The target is a YCII-related domain-containing protein from Actinomycetaceae.

Target sequence: MSTFAVIYTYDPAQTALTTEVRPRHREFLKMLFDKGALKASGPMAGGRALIVVDAESENKARELLADDPFNKAGVLANVEIAEWTVIYGPWA

Starting antibody Fv, with heavy (HC) and light (LC) chains each numbered sequentially: VH: EVQLVQSGAEVKKPGESLRISCKGSGYTFTDFYIEWVRQMPGKGLEWMGDIYPFDSETNYSPSFQGHVTISADKSISTAYLQWSSLKASDTAMYYCARGGEISGRSFAYWGQGTLVTVSS VL: DIVMTQTPLSLPVTPGEPASISCKSSQSLLNKKDGINYVTWYLQKPGQSPQLLIYWASNRFSGVPDRFSGSGSGTDFTLKISRVEAEDVGVYYCQNSLYLPLTFGQGTKLEIK

Predicted structure:
Amino acid sequence: MSTFAVIYTYDPAQTALTTEVRPRHREFLKMLFDKGALKASGPMAGGRALIVVDAESENKARELLADDPFNKAGVLANVEIAEWTVIYGPWA
Amino acid sequence: EVQLVQSGAEVKKPGESLRISCKGSGYTFTDFYIEWVRQMPGKGLEWMGDIYPFDSETNYSPSFQGHVTISADKSISTAYLQWSSLKASDTAMYYCARGGEISGRSFAYWGQGTLVTVSS
Amino acid sequence: DIVMTQTPLSLPVTPGEPASISCKSSQSLLNKKDGINYVTWYLQKPGQSPQLLIYWASNRFSGVPDRFSGSGSGTDFTLKISRVEAEDVGVYYCQNSLYLPLTFGQGTKLEIK
């Protein structure tokens, strides 16, 4: 089980749809948080969001987020995923 | 219960400044955009713009860009609509609204409206 | 900007009779990636703030009576009231919820005749 940092970059041409979908995306992330898979999430400056998850692999992290309403609606311009070794943090 | 409570009616003269407010309660204020909608006397609804109070991201309708300023103070759960110089054509009812929990651009919650009258 | 065109603009109805309001958009409001039509309907009763009736073209908002129904896809949308009641009097608006700027139809005034 490893920690992954996931960065969403929103498509700026989809601002209306992103706002439309955001309540469902928030509910989706709350479900993952309640299951213990999501460790942190929040918006970042520059039209981005950070999502921190525990998963067996990068592929499993992608699967975990595959059903995110943002992905289904097509509002993400980019999704970056990297394994993150936590040195200092509340879940280290 | 989600509530949006707007500031009271205003009577102003052309050229004066004005700021009206919309206070949200019953939900996490930074989670939802606050939308502003104008209704001129006897006319339909016009979307003016919105703000995401978390980071103050704003969007303006081209019809209102540069004429109004939308802002928020998240510490008191309040959004603002502001004119630096009112015109007689700004006489209207102004609503704030918030999207629903499923459809964020379908305005499920509306303030009571603020009537702004601009006359000589 | 997406133009939302409502017809009719005035709709006198006898109580108990059906009513139908058309809303046509200048561009498709179907997001093909999720299959959803992002069209919203509101009712503004006399002297009141607007209230949400229908989202996603056909979904009734919580507490909306089942005599209200929405349908349509792409550019053509319809709001139907199966049996008009006196409390249904007011102005009905459709809204583009997909593209900025968000835009409303001109309104359809429903009246009891």

All structures and outcomes here are computed predictions rather than measurements, and real binding may differ.

## Variant 1: HC R105I

In the presence of HC R105I, predicted binding appears greatly diminished. The original arginine, in CDR-H3, lies against target A16, T19 and E20, hydrogen bonding to the A16 backbone and, through its own backbone, to E20. The variant has no reliable placement on the target. Short, branched isoleucine probably cannot cover the same stretch of helix, and the arginine stays.

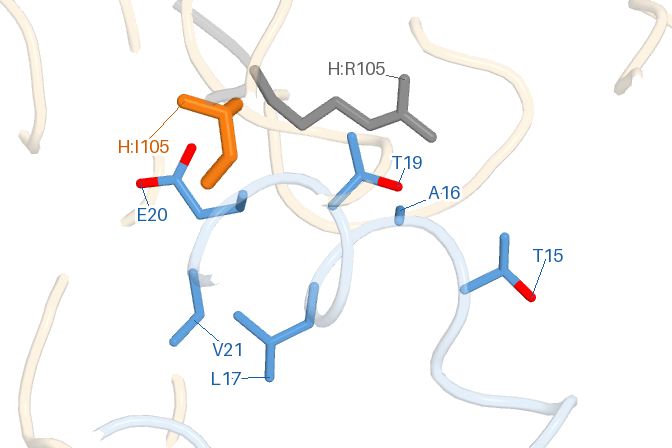
HC R105I overlaid on the earlier pose near target A16, T19 and E20, with the old side chain gray, the new one orange and target residues blue. In every panel, a dashed line is a polar contact in that particular model; the text counts only contacts that most of the models share.

## Variant 2: LC D34S

Modelling LC D34S suggests much poorer binding. The aspartate in CDR-L1 rests against target A73, whereas with serine the complex cannot be modelled with confidence. So modest a contact does not explain so large a loss. The edit is dropped.

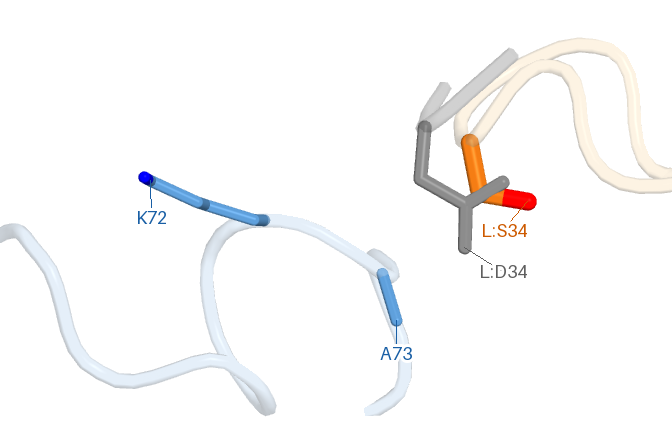
LC D34S beside target K72 and A73.

## Variant 3: HC F54V

Predicted affinity increases following HC F54V, which gives the best design so far. Phenylalanine at this CDR-H2 position packs against target P43, while valine only grazes it. The contacts do not account for the gain, although a smaller hydrophobic group may be easier to accommodate beside this strand.

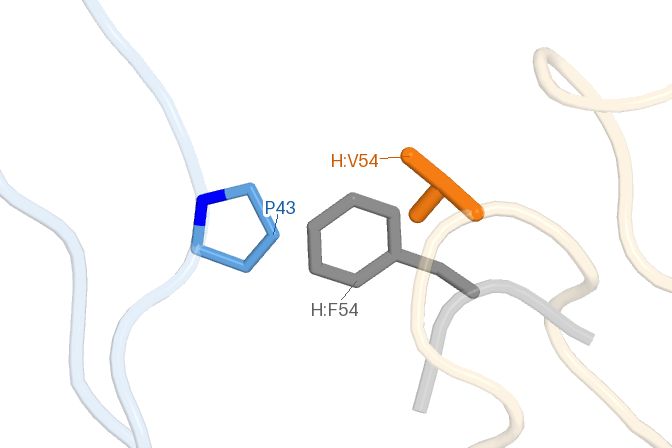
HC F54V beside target P43.

## Variant 4: HC G104K

The prediction for HC G104K is a large loss in affinity, and the edit is discarded. This CDR-H3 glycine uses its backbone to hydrogen bond with target E20, including the E20 main chain. Lysine leaves no credible bound structure. It might seem a good partner for glutamate, but such a close backbone approach probably leaves little room for a side chain.

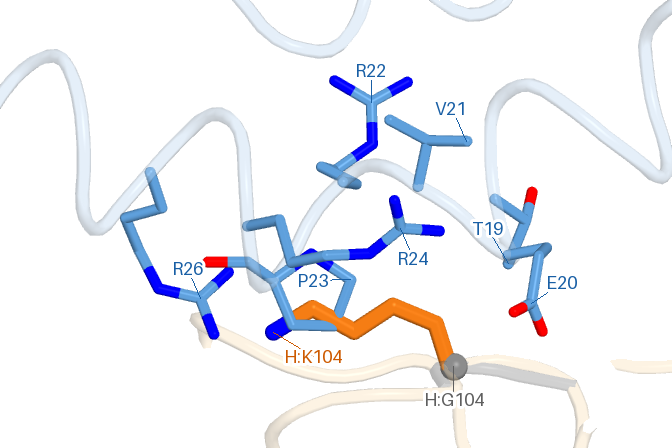
HC G104K overlaid on the earlier pose near target E20, P23 and R24.

## Variant 5: HC F32L

With HC F32L, predicted binding appears essentially unaffected. Leucine packs against target P23 just as the CDR-H1 phenylalanine does, and HC I102 gains contact with target R24. A nonpolar partner for the proline seems sufficient, aromatic or not. With no clear advantage to the edit, phenylalanine is retained.

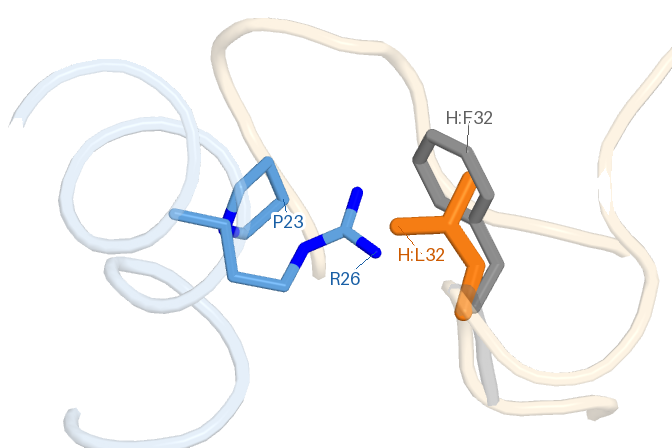
HC F32L near target P23 and R26.

## Variant 6: LC N31H

Modelling LC N31H suggests better binding, so it joins HC F54V in the best design so far. Histidine preserves the CDR-L1 asparagine's hydrogen bond to the backbone of target A73 and adds packing against target L17. A ring that is both polar and broad plausibly suits a site where exposed backbone adjoins a hydrophobic side chain. The gain comes even though LC D34 loses its contact with A73.

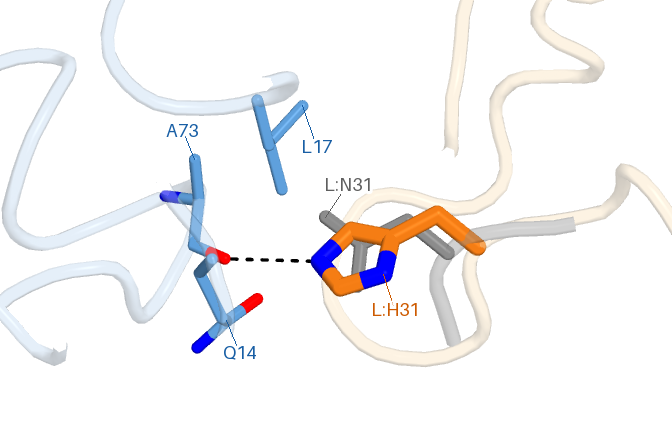
LC N31H among target Q14, L17 and A73.

## Variant 7: HC G104P

Relative to the best design so far, computed affinity falls sharply following HC G104P. Proline packs against target E20 and P23, but the glycine's hydrogen bonds to E20 disappear. Proline has no backbone NH to donate and restricts the loop's shape.

The disturbance spreads. HC D31 and F32 lose packing on target R26 and P23, respectively, and HC I102 loses its backbone hydrogen bond to target R24. New hydrogen bonds from HC Y33 to target R22 and HC R105 to target T19 evidently do not compensate. Glycine stays.

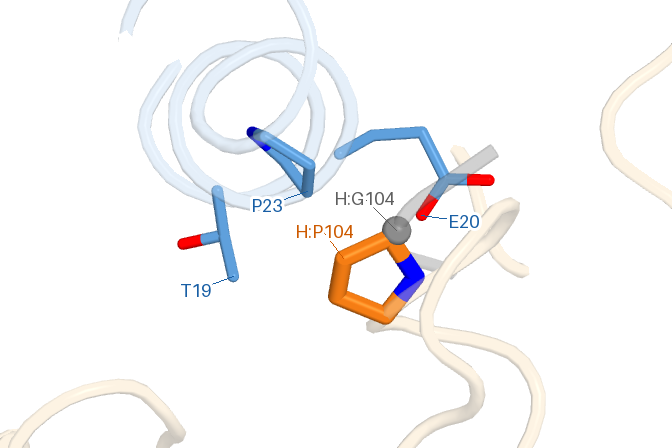
HC G104P near target T19, E20 and P23.

## Variant 8: HC S103K

The expected result of HC S103K is much weaker affinity. The CDR-H3 serine hydrogen bonds to target E20, and with lysine no dependable complex emerges. A small hydroxyl group probably fits where a long chain cannot, even one with a complementary charge. The edit is not kept.

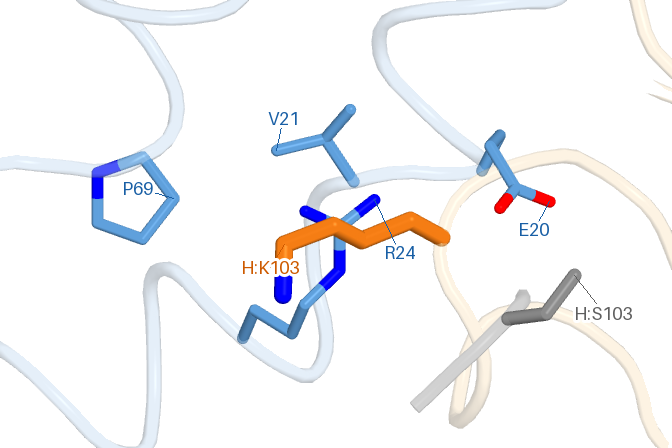
HC S103K overlaid on the earlier pose near target E20, V21 and R24.

## Variant 9: HC G104Y

In the presence of HC G104Y, modelled binding appears greatly reduced. Where glycine bonds closely to target E20, tyrosine leaves the binding arrangement uncertain. Charged, cyclic and aromatic replacements have now all fared badly, suggesting that the position depends on glycine's small size or backbone freedom. Glycine is again retained.

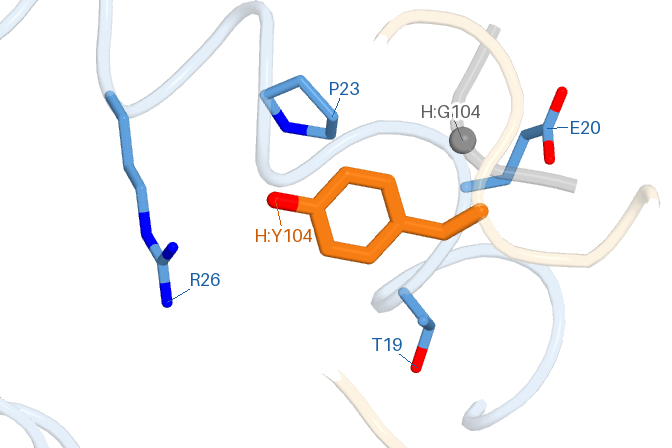
HC G104Y near target T19, E20 and P23.

## Variant 10: HC Y33W + LC Y38R + LC Y99M + LC L100M

Modelling these edits together suggests far poorer binding, and none is carried forward. Beforehand, HC Y33 packs against and hydrogen bonds to target T19, and LC Y38 lies against target L17 and E20. In CDR-L3, LC Y99 brushes target A16, while LC L100 covers target T15 and A16. The variant cannot be placed reliably. Much of the surface facing these helical residues changes at once, so no single edit can be blamed.

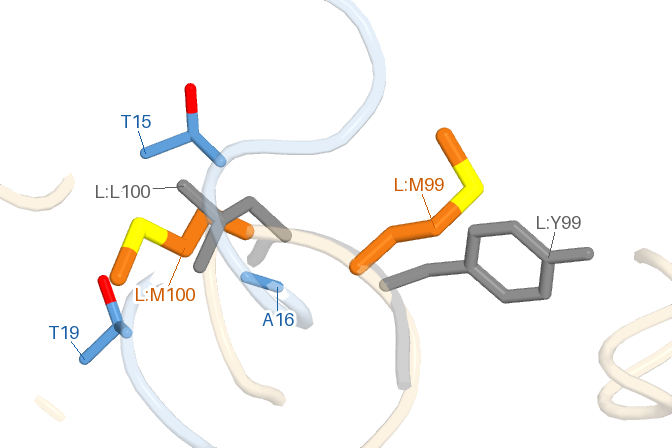
LC Y99M + LC L100M near target T15, A16 and T19.

## Variant 11: HC D55E

Predicted affinity decreases following HC D55E. The CDR-H2 aspartate scarcely reaches target P43, whereas the longer glutamate packs against it. Elsewhere, HC R105 loses packing on target A16, and LC L100 on target T15. Extra reach at this end may shift the antibody away from the helix at the other, so aspartate remains.

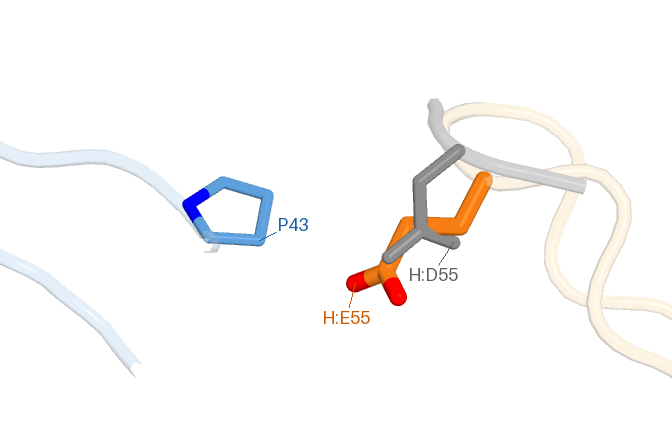
HC D55E beside target P43.

## Variant 12: HC F32R

The prediction for HC F32R is a loss in affinity, and it is set aside. Arginine makes only glancing contact with target P23, where phenylalanine packs well, although HC Y33 gains contact with target R22. Since leucine is tolerated here, the likely requirement is a hydrophobic surface. Positive charge may also be unwelcome near the target's arginines.

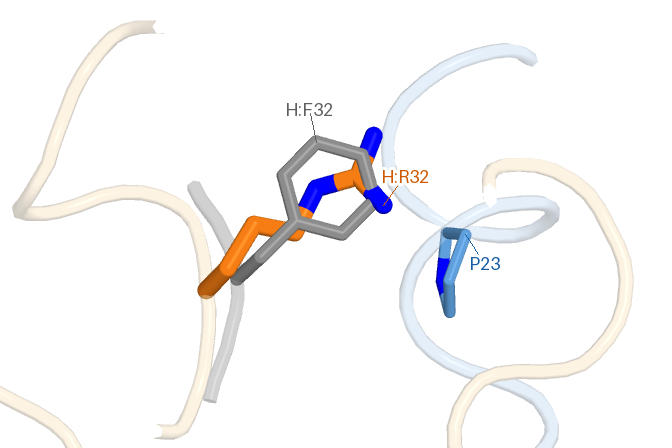
HC F32R beside target P23.

## Variant 13: LC W56A

With LC W56A, predicted binding appears severely diminished. This CDR-L2 tryptophan both hydrogen bonds to target E20 and packs against target R24. Alanine offers neither the indole NH nor the broad ring, which probably explains why no convincing complex is found. Tryptophan stays.

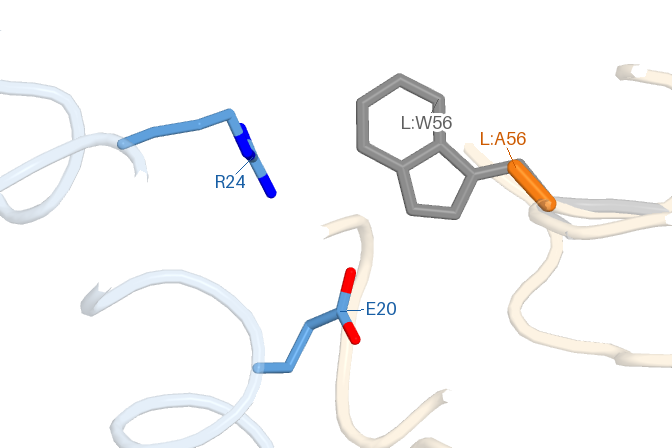
LC W56A overlaid on the earlier pose near target E20 and R24.

## Variant 14: LC L100Y

Modelling LC L100Y suggests improved binding, and it becomes part of the best design so far. Tyrosine packs against target T15 and A16, as leucine does, while HC R105 loses its hydrogen bond and packing to A16. The contacts alone do not explain the improvement, though a flat ring may cover these small residues more fully.

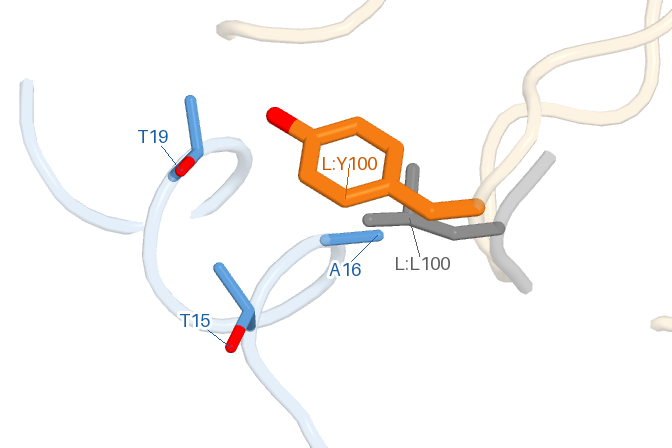
LC L100Y near target T15, A16 and T19.

## Variant 15: HC Y33D + HC G100S + HC R105Y + LC L98Q

Computed affinity increases following this combination, and all its edits enter the best design so far. HC D33 exchanges the tyrosine's packing and hydrogen bond at target T19 for a salt bridge with target R22. HC Y105 keeps the arginine's packing on target T19 and E20 and the backbone hydrogen bond to E20, and it also restores contact with target A16.

HC S100, like the glycine before it, only skims target P23. LC Q98 lightly touches target A16 and L17, where leucine packs against L17. Elsewhere, HC V54 and I102 gain packing on target P43 and R24, respectively. The salt bridge and the broad ring at HC 105 are plausible contributors, but neither is tested alone.

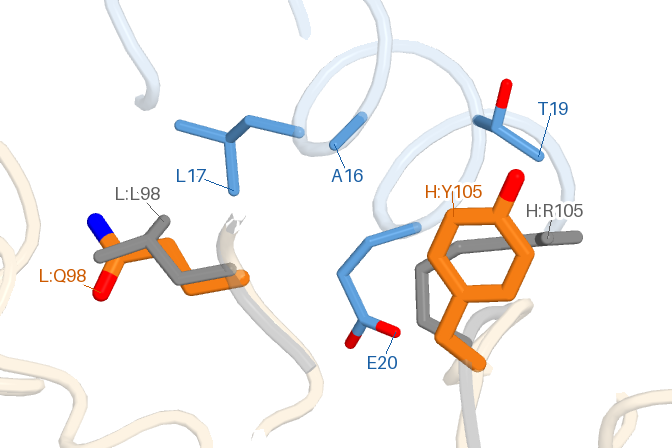
HC R105Y + LC L98Q near target A16, L17, T19 and E20.

## Variant 16: LC Q98L

The expected result of LC Q98L is no real difference in affinity. Restoring leucine replaces glutamine's light contacts at target A16 and L17 with firmer packing on L17. This suggests that the preceding gain comes mainly from the HC edits as a group. Glutamine is retained.

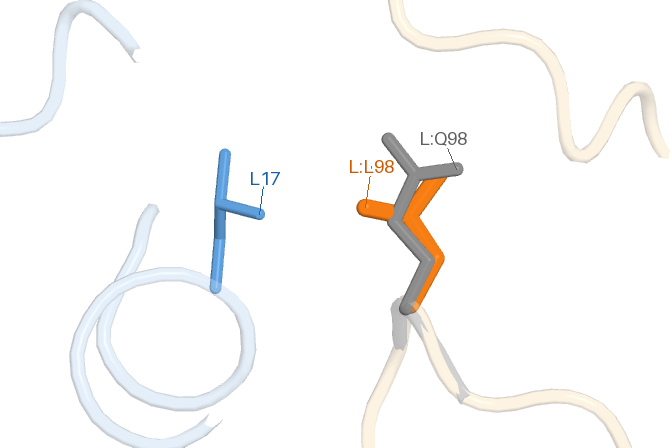
LC Q98L beside target L17.

## The resulting design

The best design overall is variant 15, carrying HC Y33D + F54V + G100S + R105Y and LC N31H + L98Q + L100Y. Its interface is modelled with confidence, and it is predicted to bind far better than the starting antibody.

Final sequence: VH: EVQLVQSGAEVKKPGESLRISCKGSGYTFTDFDIEWVRQMPGKGLEWMGDIYPVDSETNYSPSFQGHVTISADKSISTAYLQWSSLKASDTAMYYCARGSEISGYSFAYWGQGTLVTVSS VL: DIVMTQTPLSLPVTPGEPASISCKSSQSLLHKKDGINYVTWYLQKPGQSPQLLIYWASNRFSGVPDRFSGSGSGTDFTLKISRVEAEDVGVYYCQNSQYYPLTFGQGTKLEIK

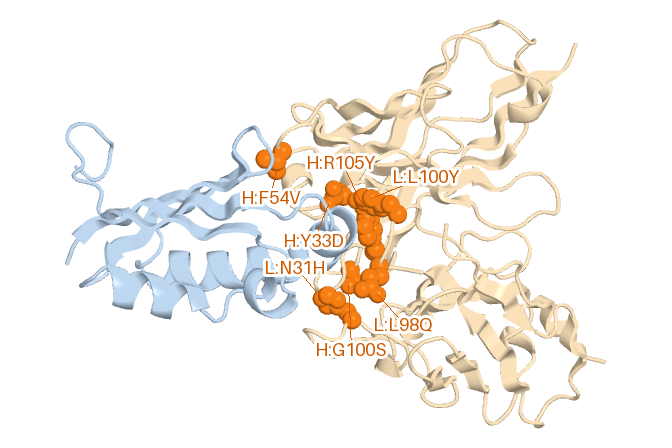
The final complex, with the target pale blue, the binder pale orange and side chains that differ from the start shown as orange spheres.

## What the target wants

The predictions favor an interface centered on target E20, held by hydrogen bonds from a small HC S103, the backbones of HC G104 and Y105, and LC W56, which also packs against target R24. Rings suit the neighboring helical surface: LC Y100 on target T15 and A16, HC Y105 on target A16 and T19, and LC Y38 and H31 on target L17, with the histidine also bonding to the target A73 backbone.

The favored design meets target R22 and R26 with acidic HC D33 and D31. Target P23 prefers phenylalanine or leucine at HC 32, and target P43 suits the compact HC V54 and D55. LC 98 accepts either leucine or glutamine.

The predictions argue against replacing HC G104, placing lysine at HC 103, isoleucine at HC 105 or arginine at HC 32, lengthening HC D55, and trimming LC W56 or D34. Near E20, preserving the close fit appears to matter more than adding an opposite charge.